# Reshaping a nanobody against a lipocalin-like protein

The target was a lipocalin/cytosolic fatty-acid binding domain-containing protein from the fungal group leotiomyceta, possibly a single domain of it. The binder was a nanobody (VHH) of 113 residues.

Target sequence: MRPFSVVSLLVATTAAKKAIPSLWDSQCFYPQGDPGFELDSYLGRWYQVAGTIAPFTADCKCIFAEYELNDNGTVQVNNTCQAGNKPVSILGTATPADPEYGPAGVFRVQFPRGGPPDCPGPNYIVQDYSVEFALVQSNNFTTLFILSRQQHPEEKLIDVLRDSAVTIRGLSTVL

Starting nanobody: QVQLVESGGGLVQPGRSLRLSCAASGYTGNYLMMAWYRQAPGKQRELVANISLGTRTLYADSVKGRFTISRDNGKNTVYLQMNSLKPEDTAVYYCNVFEKDYWGQGTQVTVSS

In silico complex, binder last:
């Protein structure tokens, strides 16, 4: 008796996208780490040139981390913030995560007086790195660091990497 | 074993166009950046263009407005559309992934009358 209105279905055309695996452990999502990660090549100093501002770093002019291998296979994490006229540092430890979270480049970083962890798995995942740059993300993609071996790399190149960080988050999926 | 295969070079007259392609395979990372470099005889390799995993681009000043970088993430392939070619563009062109130390054989571009 009454004609139904024809509802036009807008078929959105999506460009073909490469899915990037992520892990769900029943509590949290974890970015895919770089399976080619080599710790020896990652040690030393990295400057944070873009990323999430933490309370420790909120007033910093220069943020960098120094990574050294400890005798027990963990990594010493020495985060430094240049605030005003002197540096402030906090010392922590990165422990390799269980292999179920990835074959390499996946760590739990802990600092003194850190609260209970939000997630059972790693909070420091190296998604990719080169001799000059690294992209690091946390569980649930809640924090992001673009790291550089140089204190002041080309800003337009940082913009390219920042766009990649946003894009990789959108391409990540649970397998 | 990362493998980079450049193609699409050739000999062309000034003002003409070429389109370069580079297929990458065996890379275990996430292709965060893909780039074109070039090296003329007796010169250092120089950046021509970079592209993010998305759509953000960076060009050398000498090619801005003439060259366009693009990529196909489904094929891990990066392209360089080179318009209004000049003799100064004569070089071997190489692609690269995330500034890693992996290089193919490159593709020769020669711009000459």
């Amino acid at each position: 008796m009454r004609p139904f209105s024809v509802v036009s279905l807008l078929v959105a055309t999506t460009a073909a996208k490469k899915a990037i695996p992520s892990l769900w452990d029943s509590q949290c999502f974890y970015p895919q780490g770089d399976p080619g990660f080599e710790l020896d090549s990652y040690l030393g100093r990295w400057y944070q040139v873009a990323g999430t501002i933490a309370p420790f770093t909120a007033d910093c002019k220069c943020i960098f981390a120094e990574y050294e291998l400890n005798d027990n296979g963990t990594v010493q994490v020495n985060n430094t913030c240049q605030a005003g006229n002197k540096p402030v540092s906090i010392l922590g430890t990165a422990t390799p995560a269980d292999p179920e979270y990835g074959p390499a480049g996946v760590f739990r970083v802990q600092f003194p007086r850190g609260g209970p962890p939000d997630c059972p798995g790693p909070n420091y995942i190296v998604q990719d790195y080169s001799v000059e740059f690294a992209l690091v993300q946390s569980n649930n993609f809640t924090t992001l660091f673009i790291l550089s071996r140089q204190q002041h790399p080309e800003e337009k190149l940082i913009d390219v990497l920042r766009d990649s960080a946003v894009t990789i988050r959108g391409l990540s999926t649970v397998l | 074993q990362v493998q980079l295969v450049e193609s699409g070079g050739g000999l062309v007259q000034p003002g003409r166009s070429l389109r370069l392609s580079c297929a990458a395979s065996g890379y275990t990372g996430n292709y965060l950046m893909m780039a074109w470099y070039r090296q003329a005889p007796g010169k250092q390799r120089e950046l021509v263009a970079n592209i993010s995993l998305g759509t953000r681009t960076l060009y050398a000043d000498s090619v801005k407005g003439r060259f366009t970088i693009s990529r196909d993430n489904g094929k891990n392939t990066v392209y360089l559309q080179m318009n209004s070619l000049k003799p100064e563009d004569t070089a071997v062109y190489y692609c690269n992934v995330f500034e890693k130390d992996y290089w193919g054989q490159g593709t020769q571009v020669t711009v000459s009358s």

The site combined a helical face, running from target Lys156 to Ile168, with strand and loop residues around target Asp128 and Phe133. Acidic and hydrophobic side chains lay side by side there.

All complexes described here were computer models, so the binding outcomes drawn from them were predictions rather than measurements. Numbering is sequential along each chain and follows no antibody scheme. Every swap was made in the nanobody, on the best design so far, called the baseline.

## Round 1: p.Arg56Asn and p.Phe98Tyr

What p.Arg56Asn and p.Phe98Tyr did was reduce predicted binding, and neither was kept. In CDR2, Arg56 had formed a salt bridge with target Asp159. Neutral asparagine gave that up, though its backbone hydrogen-bonded to target Asp163. In CDR3, the more polar tyrosine lost phenylalanine's contacts with target Ser130 and Phe133. Either loss could have mattered.

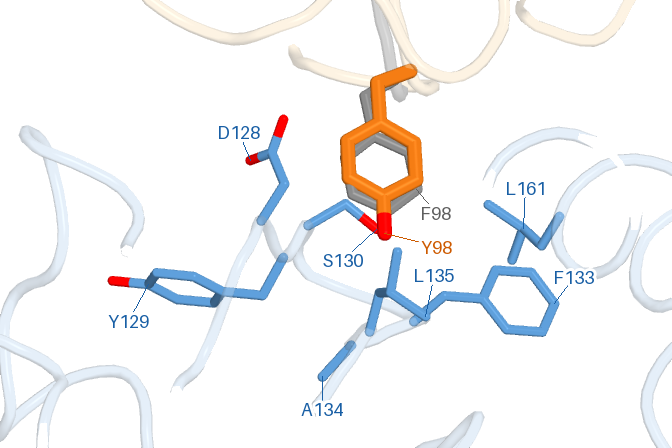
The p.Phe98Tyr swap near target Asp128, Phe133 and Leu161, with the old side chain gray, the new one orange and target residues blue. Dashes in these pictures mark polar contacts in a single prediction; the description keeps to bonds found in a majority of the models.

## Round 2: p.Asn30Arg and p.Ser52Gly

Following p.Asn30Arg and p.Ser52Gly, predicted binding was greatly reduced, so the baseline stood. Asn30 in CDR1 had hydrogen-bonded to the backbone of target Gln127, and Ser52 in CDR2 to target Asp163. Arginine is much longer than asparagine, and glycine lacks serine's hydroxyl. The variant could not be placed reliably on the target, leaving its contacts unknown.

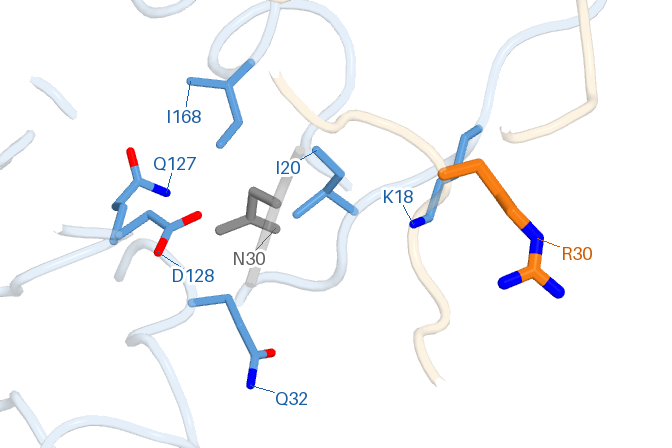
The p.Asn30Arg swap, overlaid on the earlier pose, near target Gln127 and Asp128.

## Round 3: p.Thr28Lys, p.Leu32Ala and p.Arg56Thr

Relative to the baseline, p.Thr28Lys, p.Leu32Ala and p.Arg56Thr together were predicted to bind better, and all were carried forward. Thr56 traded the salt bridge to target Asp159 for side-chain and backbone hydrogen bonds to target Asp163. In CDR1, Ala32 shed leucine's packing but kept its backbone bond to target Ser164, while Lys28 left target Pro35 and only grazed the surface. Binder Lys100 gained a salt bridge to target Asp34. Smaller side chains may have let the loops settle better, though no swap was tested alone.

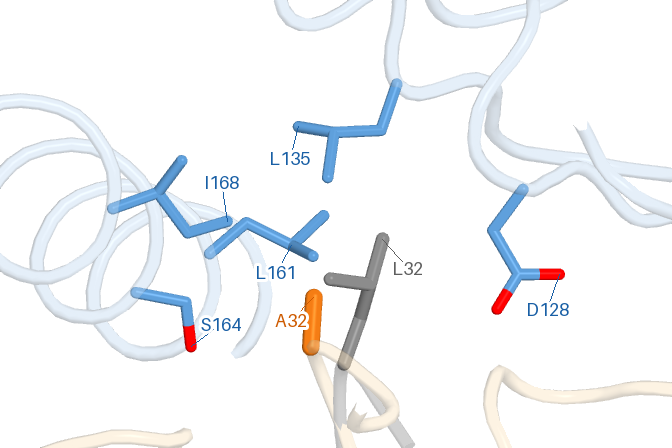
The p.Leu32Ala swap among target Asp128, Leu135 and Ser164.

## Round 4: p.Tyr27Trp and p.Asn30Pro

Computed against the baseline, p.Tyr27Trp with p.Asn30Pro came out about flat for binding and was not adopted. The larger ring at CDR1 position 27 kept contact with target Pro35 and also reached target Gln32. Pro30 rested against target Ile20, which asparagine had only brushed. The extra contact brought no evident net benefit.

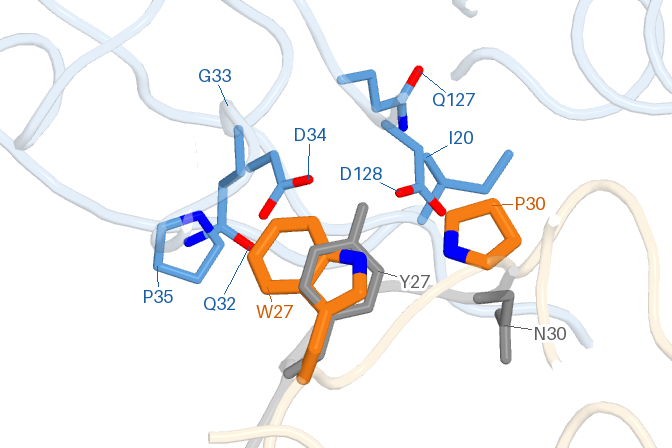
The p.Tyr27Trp and p.Asn30Pro swaps beside target Ile20, Gln32 and Pro35.

## Round 5: p.Ala32Leu and p.Thr55Gly

The effect of p.Ala32Leu and p.Thr55Gly was to lower predicted binding, and both were dropped. Leucine added packing against target Asp128, Leu135, Ser164 and Ile168. In CDR2, positions 55 and 56 lost their backbone hydrogen bonds to target Asp163, although binder Gly54 gained one. A flexible glycine may have loosened that loop, or leucine may have fitted poorly despite touching more.

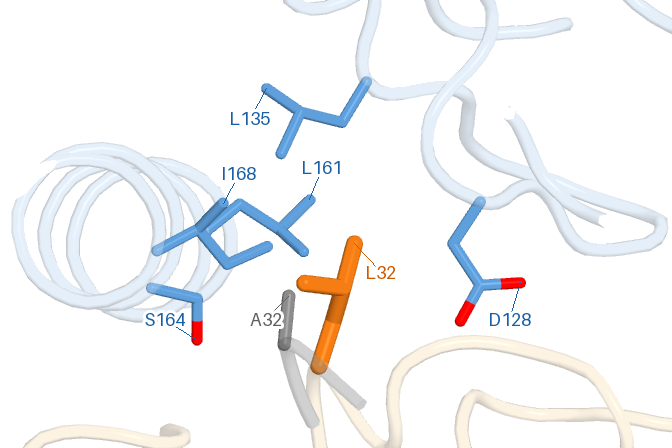
The p.Ala32Leu swap near target Leu135, Ser164 and Ile168.

## Round 6: p.Gly29Asp and p.Leu58Val

Following p.Gly29Asp and p.Leu58Val, modelled binding was enhanced, and the pair joined the baseline. Gly29 in CDR1 had lacked a stable partner, whereas aspartate formed a salt bridge with target Lys18. Neighbouring Lys28 also paired with target Asp34. In CDR2, the shorter Val58 stayed against target Lys156 but lost target Leu157. The new charge pairs offered a plausible reason for the gain.

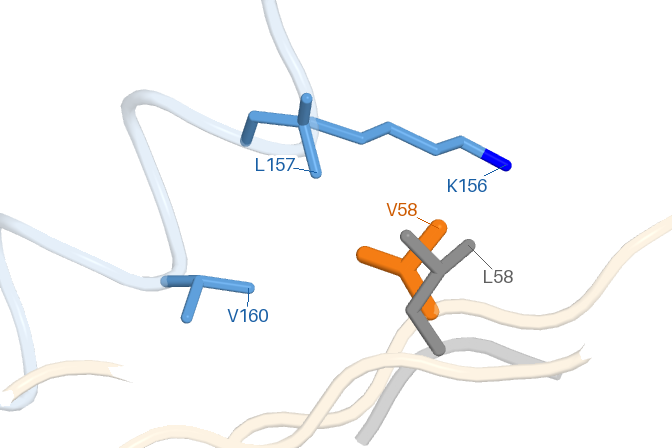
The p.Leu58Val swap beside target Lys156, Leu157 and Val160.

## Round 7: p.Tyr31Phe and p.Ala32Lys

Relative to the baseline, the variant with p.Tyr31Phe and p.Ala32Lys was expected to bind far worse and was set aside. Binder Tyr31 had only skimmed target Asp128, but Ala32 had made backbone hydrogen bonds to target Asp128 and Ser164. No dependable complex emerged. A long, charged lysine may have been hard to fit there, even beside an aspartate.

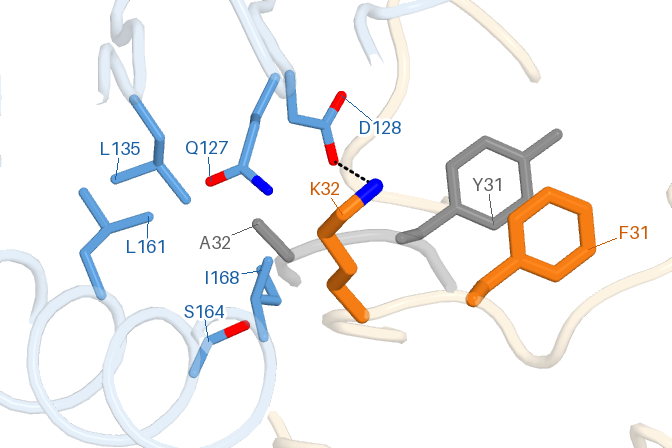
The p.Ala32Lys and p.Tyr31Phe swaps near target Asp128, Leu135 and Ser164.

## Round 8: p.Gly54His, p.Thr55His and p.Glu99Ile

For p.Gly54His, p.Thr55His and p.Glu99Ile, the computed outcome was strongly negative for binding, and none was retained. Glu99 in CDR3 had sat near the like charges of target Asp34 and Asp128, so removing it might have eased repulsion. However, the histidines added bulk where CDR2 met target Asp163. With the variant's placement uncertain, contacts could not settle the cause.

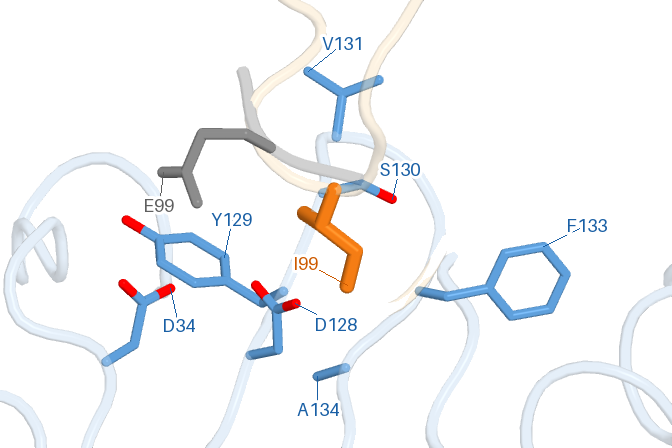
The p.Glu99Ile swap, overlaid on the earlier pose, near target Asp34 and Asp128.

## Round 9: p.Tyr27Asp, p.Gly54Arg and p.Lys100Arg

What p.Tyr27Asp, p.Gly54Arg and p.Lys100Arg did was weaken predicted binding, leaving the baseline unchanged. Asp27 still touched target Pro35 but lost target Gly36. Arg54 gained a salt bridge to target Asp163, and Arg100 in CDR3 preserved the one lysine had by then made with target Glu38. Binder Asn30 slipped off target Ile20. These mixed changes did not clearly explain the decline.

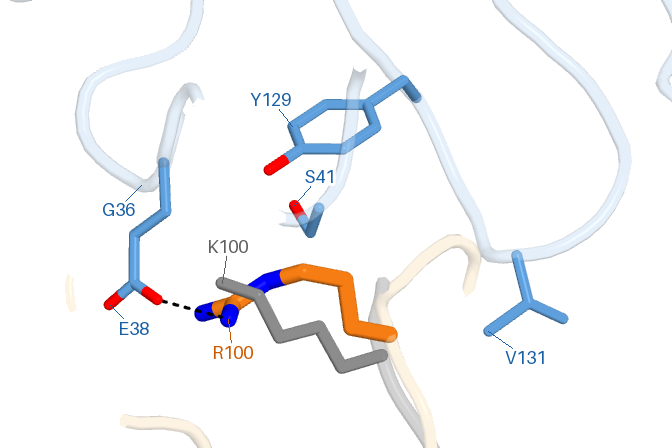
The p.Lys100Arg swap beside target Glu38 and Tyr129.

## Round 10: p.Leu53Thr and p.Thr56Tyr

After p.Leu53Thr and p.Thr56Tyr, predicted binding fell sharply, and the pair was discarded. Leu53 in CDR2 had lain against target Ser164, Thr167 and Ile168, while Thr56 had hydrogen-bonded to target Asp163. The variant had no trustworthy binding geometry. Less hydrophobic surface at 53, or a bulky ring at 56, could have spoiled the fit to the helix.

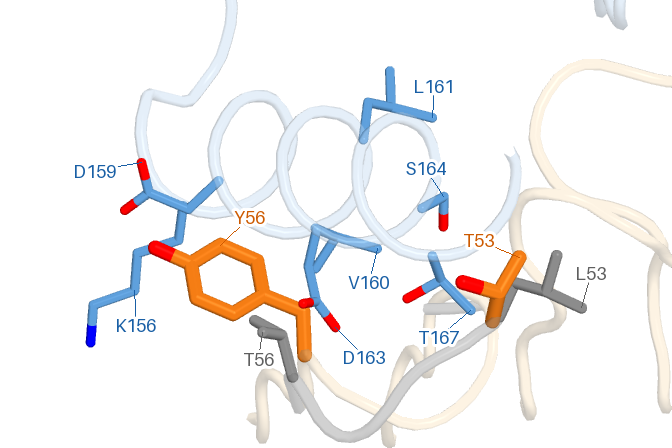
The p.Thr56Tyr and p.Leu53Thr swaps, overlaid on the earlier pose, near target Asp163, Ser164 and Thr167.

## Round 11: p.Lys28Thr and p.Ser52Gly

Compared with the baseline, p.Lys28Thr with p.Ser52Gly was predicted to bind much worse and went no further. Lys28 had formed salt bridges with target Asp34 and Asp128, whereas the short, neutral threonine made no lasting contact. Gly52 lost serine's hydrogen bond to target Asp163. Both loops thus gave up acidic partners, a likely source of the drop.

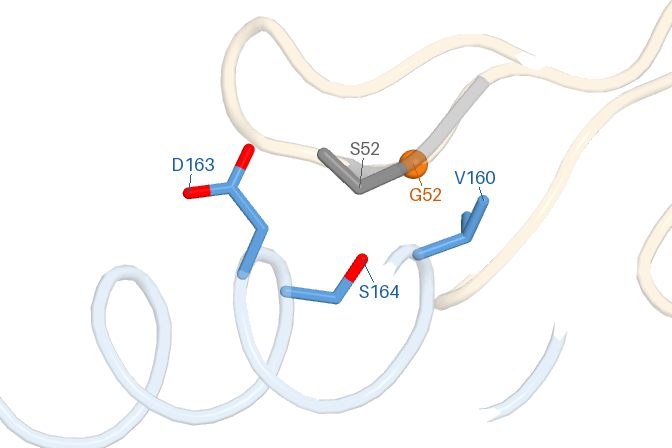
The p.Ser52Gly swap beside target Val160, Asp163 and Ser164.

## Round 12: p.Asn30Ser, p.Gly54Ser and p.Thr56Lys

Computed against the baseline, p.Asn30Ser, p.Gly54Ser and p.Thr56Lys were strongly unfavorable for binding and were not kept. Ser54 gained a hydrogen bond to target Asp163, but Lys56 lost threonine's bonds to that residue and formed no salt bridge in return. Ser30 lost target Ile20, and binder Asp29 parted from target Lys18. The new bond apparently could not offset losses across both loops.

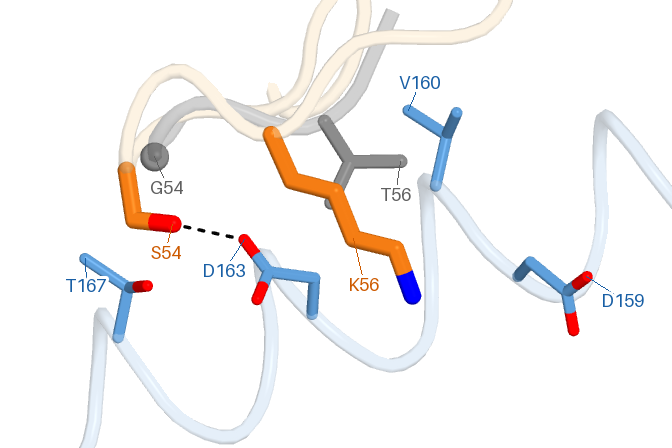
The p.Thr56Lys and p.Gly54Ser swaps near target Val160, Asp163 and Thr167.

## Round 13: p.Asp29Gln and p.Ser52Glu

The effect of p.Asp29Gln and p.Ser52Glu was to cut predicted binding severely, so the baseline held. Glutamine removed the charge that had paired with target Lys18. Glutamate put a longer, negative side chain where serine had bonded to target Asp163. Repulsion and crowding were reasonable suspects, but the modelled complex was too uncertain to show either.

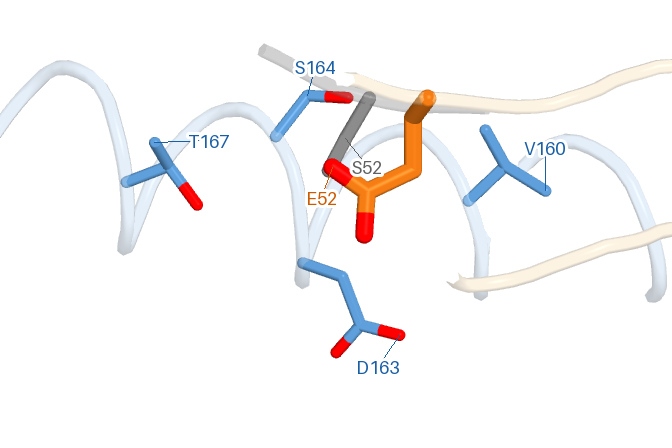
The p.Ser52Glu swap near target Val160, Asp163 and Ser164.

## Round 14: p.Tyr27Val and p.Phe98Ser

Following p.Tyr27Val and p.Phe98Ser, predicted binding improved, and this variant became the baseline. Val27 kept contact with target Pro35. Ser98 surrendered much of the ring's packing but still touched target Phe133 and added a hydrogen bond to target Asp128. Binder Ala32 now reached target Phe133 too, and binder Lys28 exchanged its salt bridges for a bond to the backbone of target Gln127. A small hydroxyl-bearing residue may have suited this acidic spot, although valine could also have contributed.

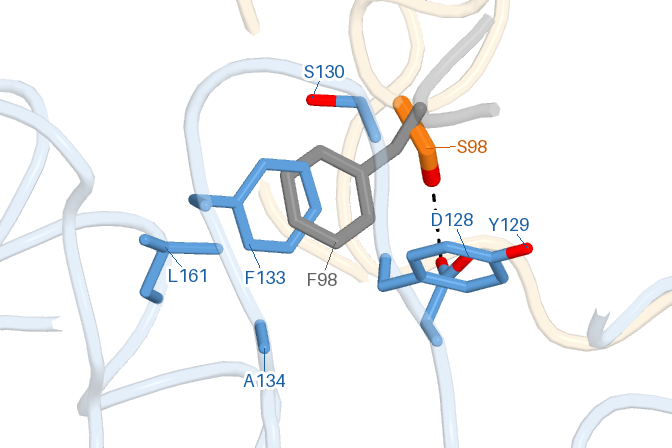
The p.Phe98Ser swap among target Asp128, Tyr129 and Phe133.

## Round 15: p.Lys28Thr, p.Ala32Leu and p.Thr56Leu

Relative to the baseline, a design with p.Lys28Thr, p.Ala32Leu and p.Thr56Leu was expected to bind far worse and was dropped. Thr28 lost lysine's hold on the target. Leu56 covered the same helix residues as threonine, without the hydrogen bonds to target Asp163. Leu32 reached target Leu135 but lost its backbone bond to target Asp128, and neither it nor binder Ser98 lay against target Phe133. Hydrophobic contact seemed a poor substitute for these bonds.

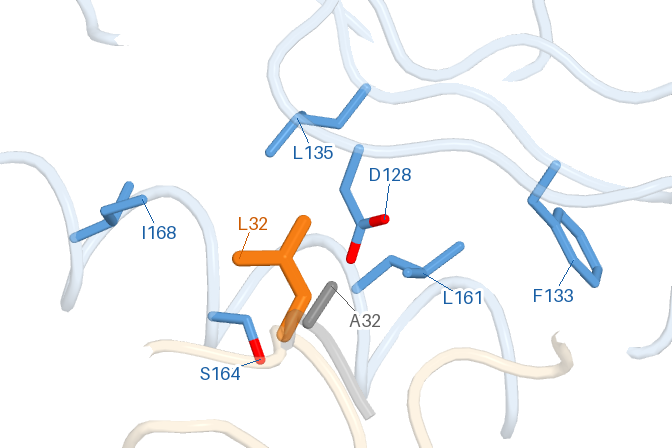
The p.Ala32Leu swap near target Asp128, Phe133 and Leu135.

## Round 16: p.Tyr31His and p.Ser98Pro

For p.Tyr31His with p.Ser98Pro, the computed result was a large loss of binding, and neither was adopted. Tyr31 had made only glancing contact with target Asp128, while Ser98 had hydrogen-bonded to it. Proline has no hydroxyl and restricts the backbone, so it may have distorted CDR3. No reliable arrangement was found to confirm this.

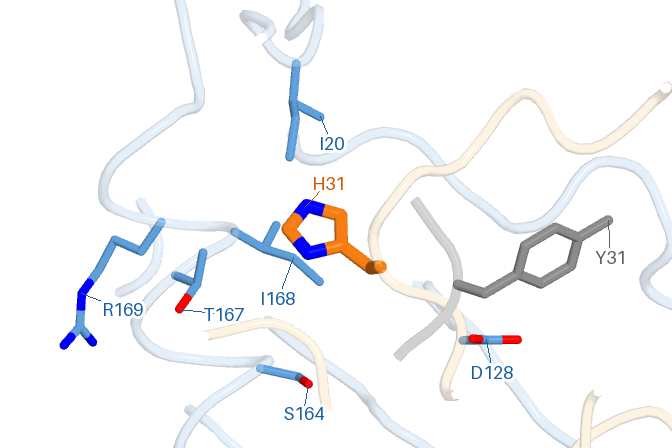
The p.Tyr31His swap, overlaid on the earlier pose, near target Asp128 and Ile168.

## Round 17: p.Val27Leu, p.Ile51Val and p.Leu53Arg

What p.Val27Leu, p.Ile51Val and p.Leu53Arg did was reduce predicted binding steeply, and the baseline remained. The first two were conservative changes at residues that had touched target Pro35 and, faintly, target Val160. The third placed a charge where leucine had nestled against target Thr167 and Ile168. That made arginine the likeliest cause on chemical grounds, though the variant's contacts were unresolved.

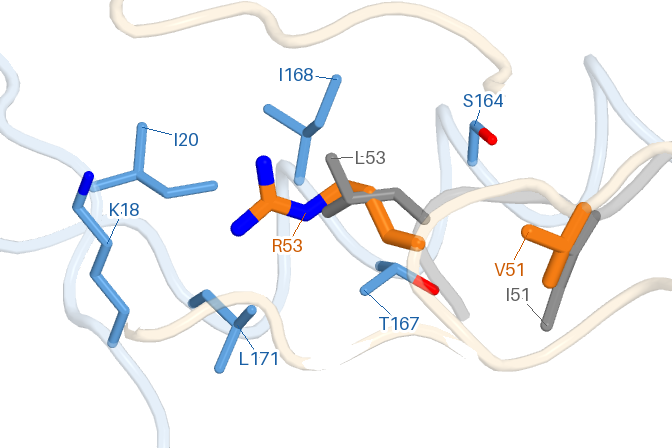
The p.Leu53Arg and p.Ile51Val swaps, overlaid on the earlier pose, near target Thr167 and Ile168.

## Round 18: p.Ala32Leu and p.Ser52Ala

After p.Ala32Leu and p.Ser52Ala, modelled binding was much reduced, and both were left out. Leu32 kept the backbone bonds and touched target Leu135 and Leu161 instead of target Phe133. Ala52 preserved serine's packing but could not hydrogen-bond to target Asp163. The missing hydroxyl, the bulk at 32, or both probably outweighed a new backbone bond from binder Gly54 to that aspartate.

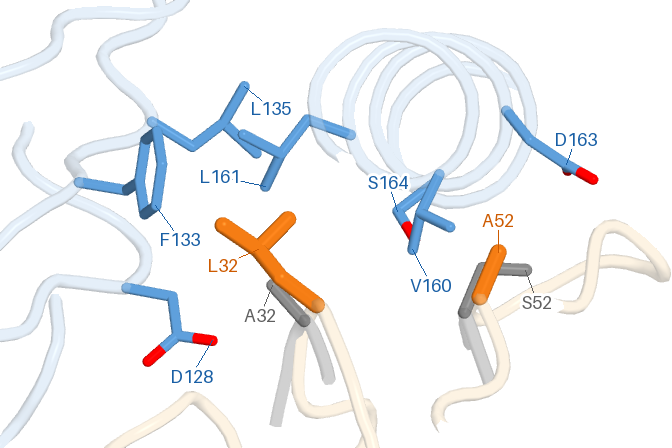
The p.Ala32Leu and p.Ser52Ala swaps near target Phe133, Leu135 and Asp163.

## The resulting design

The best design came from round 14 and carried p.Tyr27Val, p.Thr28Lys, p.Gly29Asp, p.Leu32Ala, p.Arg56Thr, p.Leu58Val and p.Phe98Ser. It was predicted to bind far better than the start, with a confidently modelled interface.

Final nanobody: QVQLVESGGGLVQPGRSLRLSCAASGVKDNYAMMAWYRQAPGKQRELVANISLGTTTVYADSVKGRFTISRDNGKNTVYLQMNSLKPEDTAVYYCNVSEKDYWGQGTQVTVSS

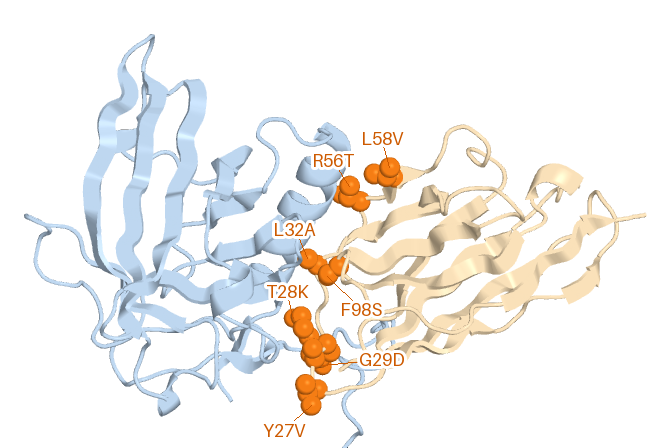
The whole final complex, with the target pale blue, the binder pale orange and side chains that differ from the start as orange spheres.

## What this target wants from a binder

Because swaps always came in groups, preferences at single positions remained inferences. Along the helix, the predictions favored small hydroxyl-bearing residues at binder positions 52 and 56, which bonded to target Asp163 alongside the backbone of binder Thr55. Hydrophobic residues flanked them: binder Leu53 against target Thr167 and Ile168, and binder Met33, never varied, against target Phe133, Leu157, Val160 and Leu161.

Around target Asp128, the predictions favored a small alanine at binder position 32 and serine at 98. They also favored complementary charges, with binder Lys28 and Lys100 near target Asp34 and Asp128, and binder Asp29 opposite target Lys18. Valine sufficed at binder positions 27 and 58.

The predictions disfavored designs that enlarged binder Ala32, replaced Ser52, Leu53, Thr55 or Thr56, removed the charge at 28 or 29, or put proline at 98. Small side chains with well-placed hydrogen bonds generally fared better in the models than added bulk.